Scientist: This site on a TOBE domain protein from an unclassified Syntrophorhabdus mixes oily side chains, charges and exposed backbone. How does a 74-residue minibinder cover the oily parts while satisfying the polar ones?

The target is: MNTLRGKISELTTSGNMTLAGMDVDGTRMTAVMIGTPEKVSYLRMSGDVELLFNESAVSIGKMIEGQLSLNNQLDCTVERLVMGEILTQVILSFKGEHLTSLITTMSAKRLDLKAGDCVTAFIKTNEVMLKEPDGAGNGD

The starting binder is: SDEEARERAIEIFAAAAEGAGDNYDLVERALELVEERPDIDPTTAELLAQKAANGVEFGLPEEHFQNIVDALEQ

Here is the predicted structure of the unmutated complex.
């Protein structure tokens, strides 16, 4: 599981769904939240949130040009790989924080991924979950 | 197809309910709504099911699952 911390910079609500835009260390990220600002107290402008997403939801692009519908694009450096026969875990550094991507070993080899490579991590907006950061509610 | 999306939604909700712990009743209620109401858009049902499964996996609070039930009741 990957976690990042961000601040809400945009909210668009339709029905029971809210599209949240967030600043994450200077990079814009987006998530679809089930709920509304009236019902969810931390869904507010400049509110602090935690972003949660699976390792399997992280795709890696190397030297990509053009535009993609994948809204979450994080400039990362490959820190290391743990290669299995079928699946490879790729440890990324994003602004000094670790993220993990789980891809096929075939894809890791095709991209010639190595420690030190500059890559883009891609995460679909609907694969990002939001929660209230720790320390917001310390019930007794 | 729509039938396939609805069936996937049902399967995903059922699996999520097994791991939901304290949120079992809300996830089961969401499953019942998808089963009881053929008018729910199957693509929306599948999205909500995926959000429920992720919520269980990430340990999200009761509010998350209540919001999913509320969305299905509309």
């Amino acid at each position: 599981m990957n976690t990042l911390r961000g601040k809400i910079s945009e909210l668009t609500t339709s029905g029971n769904m809210t599209l949240a835009g967030m600043d994450v260390d200077g990079t814009r990220m987006t998530a679809v939240m089930i709920g509304t600002p009236e019902k969810v107290s931390y869904l507010r402008m400049s509110g602090d949130v935690e972003l949660l997403f699976n390792e399997s939801a992280v795709s890696i692009g190397k030297m990509i040009e053009g535009q993609l519908s994948l809204n979450n694009q994080l400039d990362c450096t490959v820190e290391r790989l743990v290669m299995g026969e079928i699946l490879t875990q790729v440890i990324l550094s994003f602004k000094g924080e670790h993220l993990t991507s789980l891809i096929t070993t075939m894809s890791a080899k095709r991209l010639d991924l190595k420690a030190g490579d500059c890559v883009t991590a891609f995460i679909k907006t609907n694969e990002v979950m939001l929660k209230e950061p720790d320390g917001a509610g310390n019930g007794d | 197809s729509d039938e396939e999306a609805r069936e996937r939604a049902i399967e995903i909700f059922a699996a999520a309910a097994e791991g939901a712990g304290d949120n079992y009743d809300l996830v089961e209620r969401a499953l019942e709504l998808v089963e009881e109401r053929p008018d729910i858009d199957p693509t929306t049902a599948e999205l909500l099911a995926q959000k429920a499964a992720n919520g269980v996996e990430f340990g999200l609070p009761e509010e998350h699952f209540q919001n999913i039930v509320d969305a299905l009741e509309q």

Colleague: It uses mainly its third and fourth helices. All structures and binding outcomes here are computed, not measured.

Scientist: Each candidate builds on the best design so far. What does F58W/Q74H do?

Colleague: It is predicted to impair binding severely. The binder's Phe58 lay against the target's Met1, Leu52, Phe53, Asn54 and Met129, while Gln74 grazed the target's Asn16. Now no reliable pose emerges. Tryptophan may be too bulky, but the two changes cannot be separated.

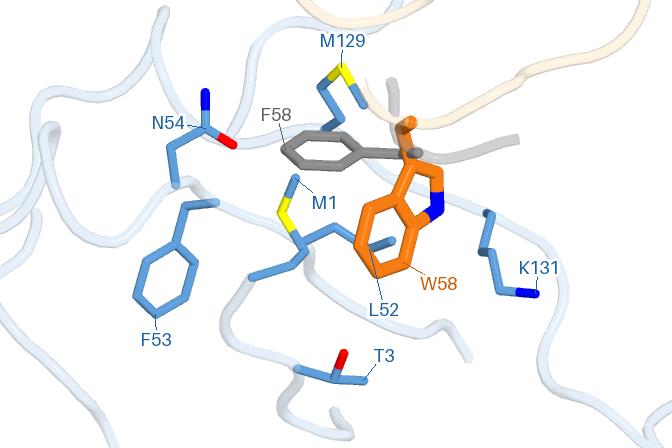
F58W near the target's Met1, Leu52, Phe53 and Met129, with the old side chain gray, the new one orange and target residues blue. Throughout, dashed lines are the polar contacts of just the one model drawn; the description keeps to bonds found in a majority of the models.

Scientist: And Q74F?

Colleague: Predicted binding is about the same. Phenylalanine rests on the target's Asn16 more fully than glutamine did, but that contact at the binder's tip apparently adds little. Gln74 stays.

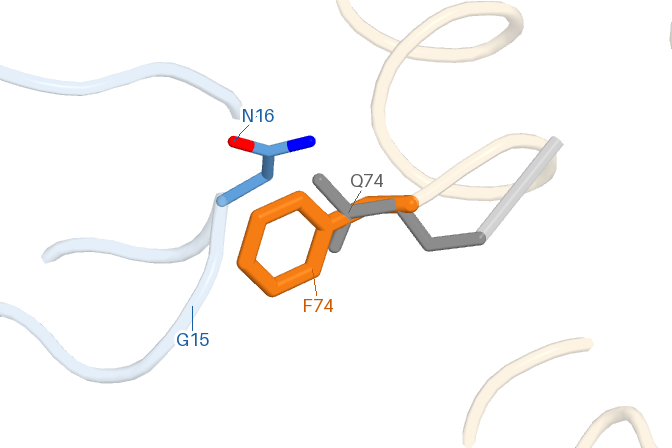
Q74F beside the target's Gly15 and Asn16.

Scientist: What about K51E?

Colleague: That is expected to hurt badly. The binder's Lys51 hydrogen-bonded to the target backbone at Val32 and Asn126 and lay against Ile34 and Met129. With glutamate, the binder has no dependable placement, probably because a shorter, negative side chain cannot donate hydrogen bonds to backbone carbonyls.

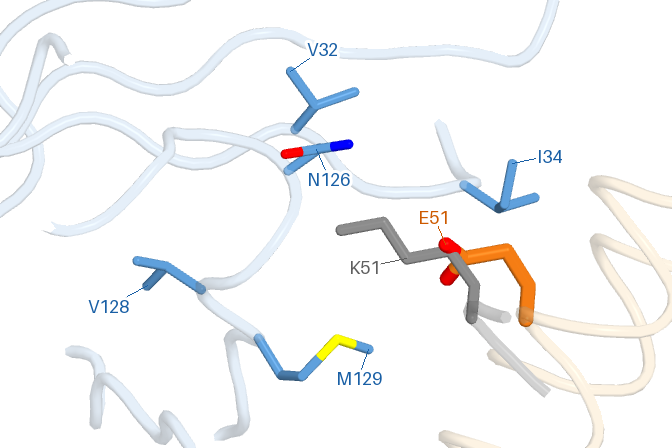
K51E among the target's Val32, Ile34, Asn126, Val128 and Met129.

Scientist: How does L48V fare?

Colleague: It is predicted to improve binding and is carried forward. Both side chains contact the target's Ile34. The binder's Ala71 gains a backbone hydrogen bond to the target's Asn16, but its Asn67 loses contact with Ile34 and Gly35, and its Glu63 nears the like-charged Glu132. These mixed shifts leave the gain unexplained.

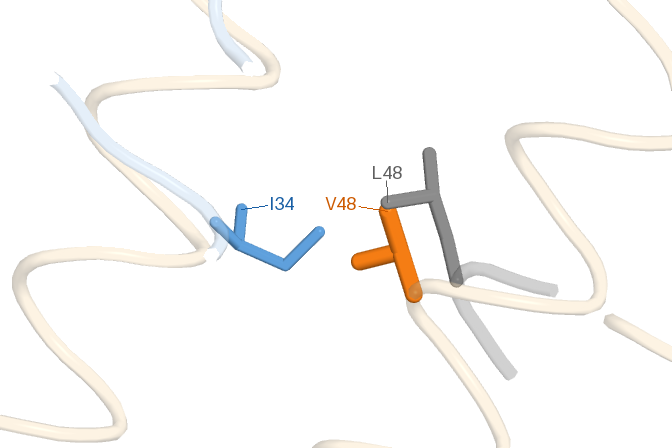
L48V beside the target's Ile34.

Scientist: What happens with G55A?

Colleague: It is expected to help greatly, giving a new best design so far. Like glycine, alanine only brushes the target's Met129. The binder's His64 now meets the target's Lys131, while the Ala71 hydrogen bond and the Glu63 charge clash disappear. Alanine favors helices more than glycine does, so it may steady this binding helix.

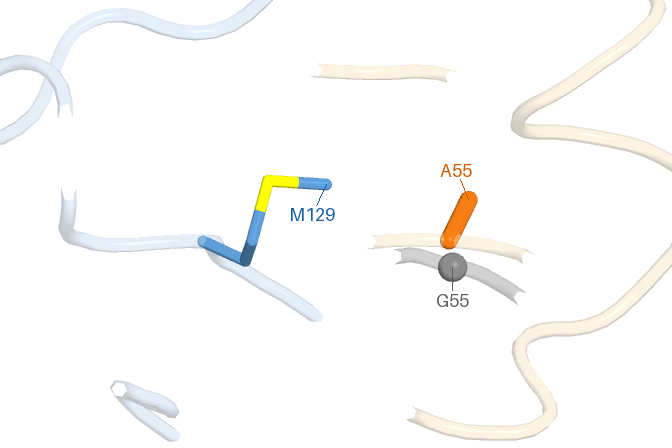
G55A beside the target's Met129.

Scientist: And T44I/E57K?

Colleague: Predicted binding hardly moves, so neither is kept. The binder's Ile44 grazes the target's Met17, where threonine had no lasting contact. Lys57 keeps glutamate's hydrogen bond to the target's Asn54 and adds some packing. That neutral amide can partner either charge.

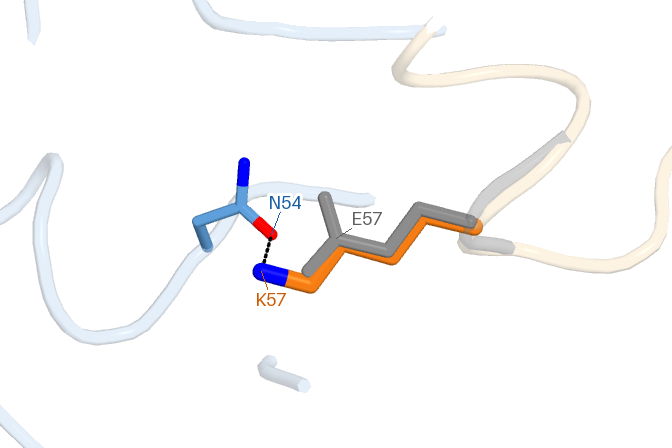
E57K beside the target's Asn54.

Scientist: What comes of N54Y/E63V?

Colleague: The pair is expected to hurt and is dropped. The binder's Asn54 lay on the target's Met129, and tyrosine reaches Glu127 as well. Val63 loses glutamate's light touch on the target's Val40 and Tyr42. Either change could be responsible.

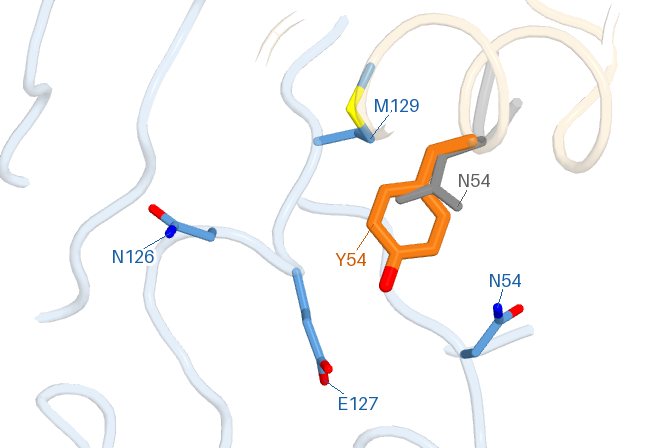
N54Y near the target's Asn54, Asn126, Glu127 and Met129.

Scientist: How about L60V?

Colleague: A large loss of binding is predicted. In the binder's loop, Leu60 spanned the target's Met129 and Lys131, whereas valine reaches only Met129. The binder's Ala55 settles onto Met129, but its Lys51 and Asn54 come off it. Leucine's reach seems to hold this patch together.

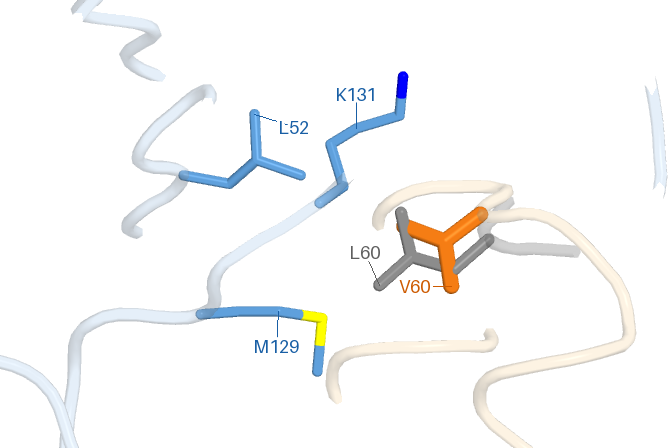
L60V near the target's Leu52, Met129 and Lys131.

Scientist: And V48I?

Colleague: It is expected to make little difference, so Val48 stays. Isoleucine, though larger, touches the target's Ile34 more lightly. Both branch at the beta carbon, unlike leucine, so that shape may be what suits this spot.

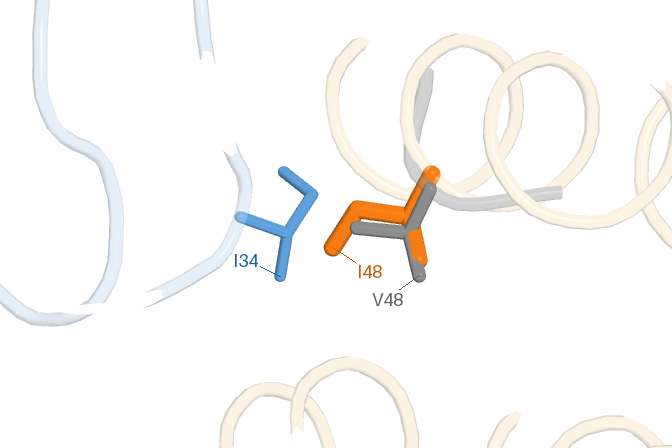
V48I beside the target's Ile34.

Scientist: What does A55D/Q74N do?

Colleague: It is predicted to impair binding sharply. The binder's Asp55 skims the target's Met129 as alanine did, while Asn74 loosens the contact that Gln74 now makes with the target's Asn16. A charge beside oily methionine could be costly, but this pair does not isolate it.

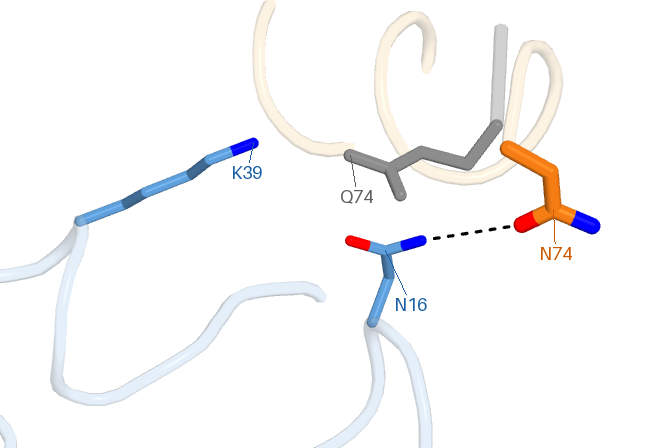
Q74N near the target's Asn16 and Lys39.

Scientist: What about E63D?

Colleague: Predicted binding is essentially unchanged, and Glu63 stays. Glutamate brushed the target's Val40 and Tyr42, and the shorter aspartate brushes only Tyr42. Neither acid seems to grip much there.

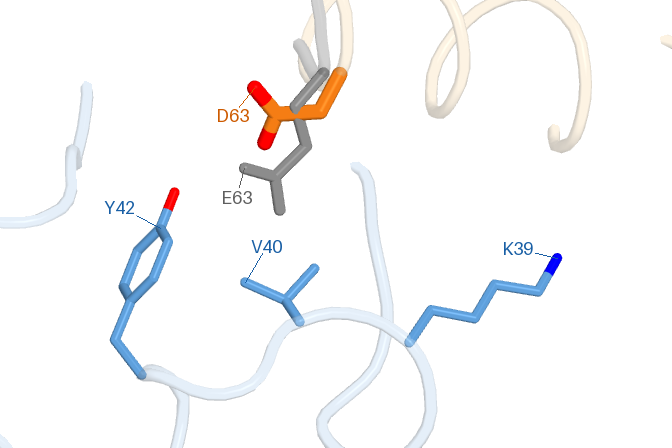
E63D near the target's Lys39, Val40 and Tyr42.

Scientist: How does L47R fare?

Colleague: It is expected to hurt. Arginine lies against the target's Met17 and Asn126, just as leucine does in the best design so far. With the partners unchanged, its charge or bulk beside methionine may be the cost.

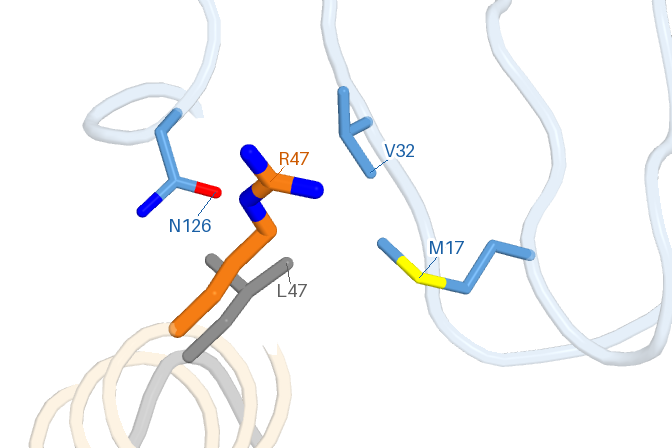
L47R near the target's Met17, Val32 and Asn126.

Scientist: And L47Y?

Colleague: Tyrosine is also predicted to impair binding. It keeps leucine's partners and adds the target's Val32 and Ile34, but the binder's His64 leaves the target's Lys131. Both replacements are larger and more polar than leucine, suggesting that a compact, oily side chain fits better.

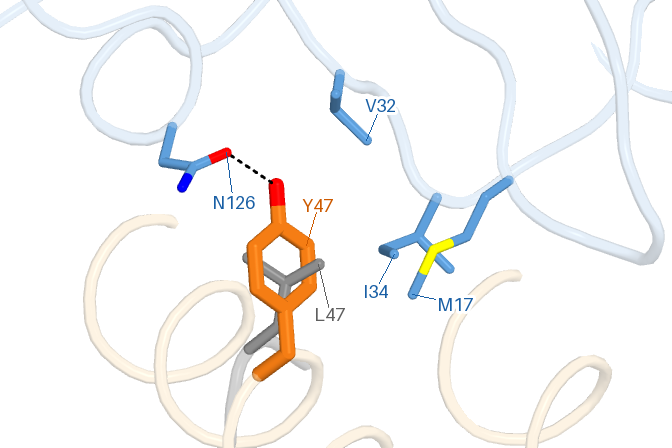
L47Y among the target's Met17, Val32, Ile34 and Asn126.

Scientist: What happens with A55M?

Colleague: That is expected to hurt a great deal. Methionine presses on the target's Met129, which alanine only skimmed. The binder's Ala71 regains its hydrogen bond to the target's Asn16, and its Glu63 again nears Glu132. Perhaps there is room for a methyl group, and anything larger shifts the binder.

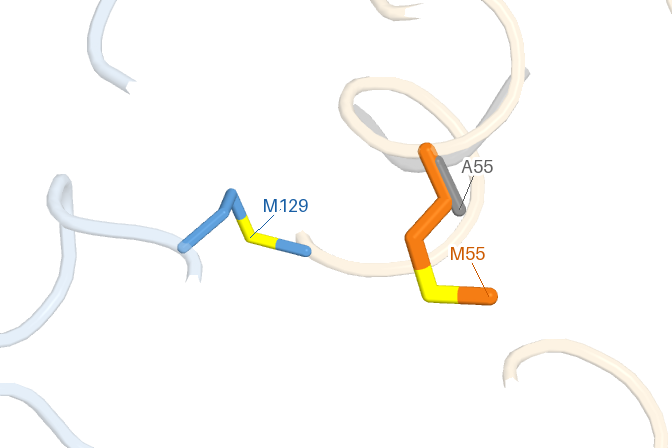
A55M beside the target's Met129.

Scientist: How about E63R?

Colleague: It is predicted to impair binding heavily. Arginine gives up the light contact with the target's Val40 and Tyr42 and merely grazes Glu132. Opposite charges might seem attractive, but no salt bridge forms. The contacts do not explain so large a loss.

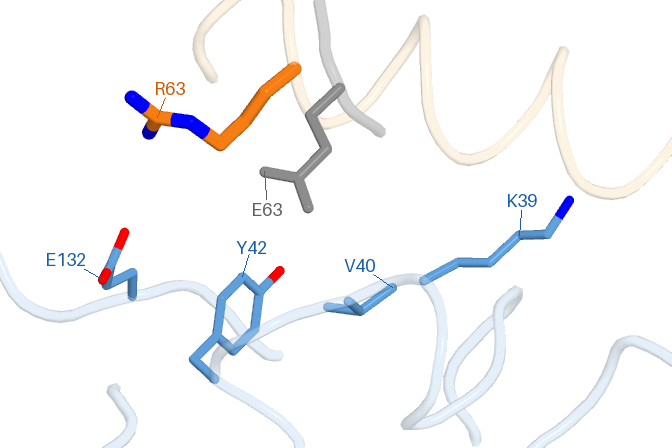
E63R near the target's Lys39, Val40, Tyr42 and Glu132.

Scientist: And T44I/E63H?

Colleague: This candidate is expected to help, and both changes are kept. The binder's Ile44 again grazes the target's Met17. Where glutamate only brushed the target's Val40 and Tyr42, His63 sits against both and hydrogen-bonds to Tyr42, as a flat, polar ring can. The binder's His64 trades its Lys131 contact for a hydrogen bond to the target's Leu130 backbone, Asn67 returns to the target's Gly35, and Asp70 forms a salt bridge with the target's Lys39. Neither change appears alone, so the credit belongs to the pair.

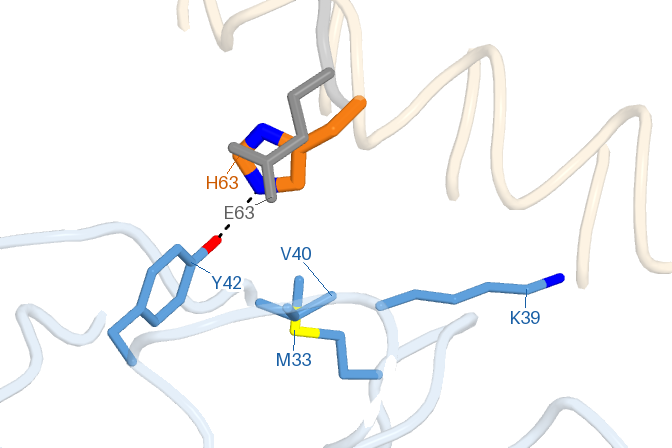
E63H near the target's Met33, Lys39, Val40 and Tyr42.

Scientist: Which design is best overall?

Colleague: The one carrying T44I/L48V/G55A/E63H. It has a confidently modelled interface and is predicted to bind far better than the start.

Its sequence is: SDEEARERAIEIFAAAAEGAGDNYDLVERALELVEERPDIDPTIAELVAQKAANAVEFGLPEHHFQNIVDALEQ

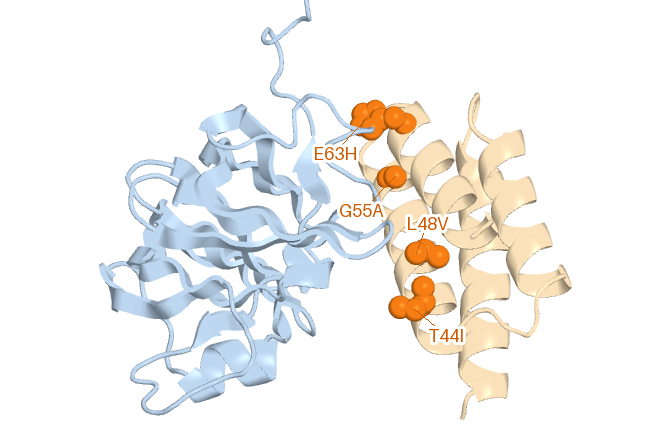
The final complex, with the target pale blue, the binder pale orange and side chains that differ from the start as orange spheres.

Scientist: So what does this target want from a binder?

Colleague: The predictions favor a lysine at binder position 51, reaching the target backbone at Val32, Asn126 and Val128. Around the target's Met129, they favor Phe58, Leu60 and a small Ala55. Compact, oily side chains suit the other end of that helix, with Leu47 on the target's Met17 and Val48 or isoleucine on its Ile34.

On the fourth helix, the favored design sets His63, paired with the Ile44 change, and His64 against the target's Tyr42. Its Asn67 and Ile68 meet the target's Ile34, and its Asp70 pairs with Lys39.

The predictions argue against glutamate at binder position 51, valine at 60, arginine at 63, and bulky replacements at 47 or 55. Extra contact alone does not ensure better predicted binding.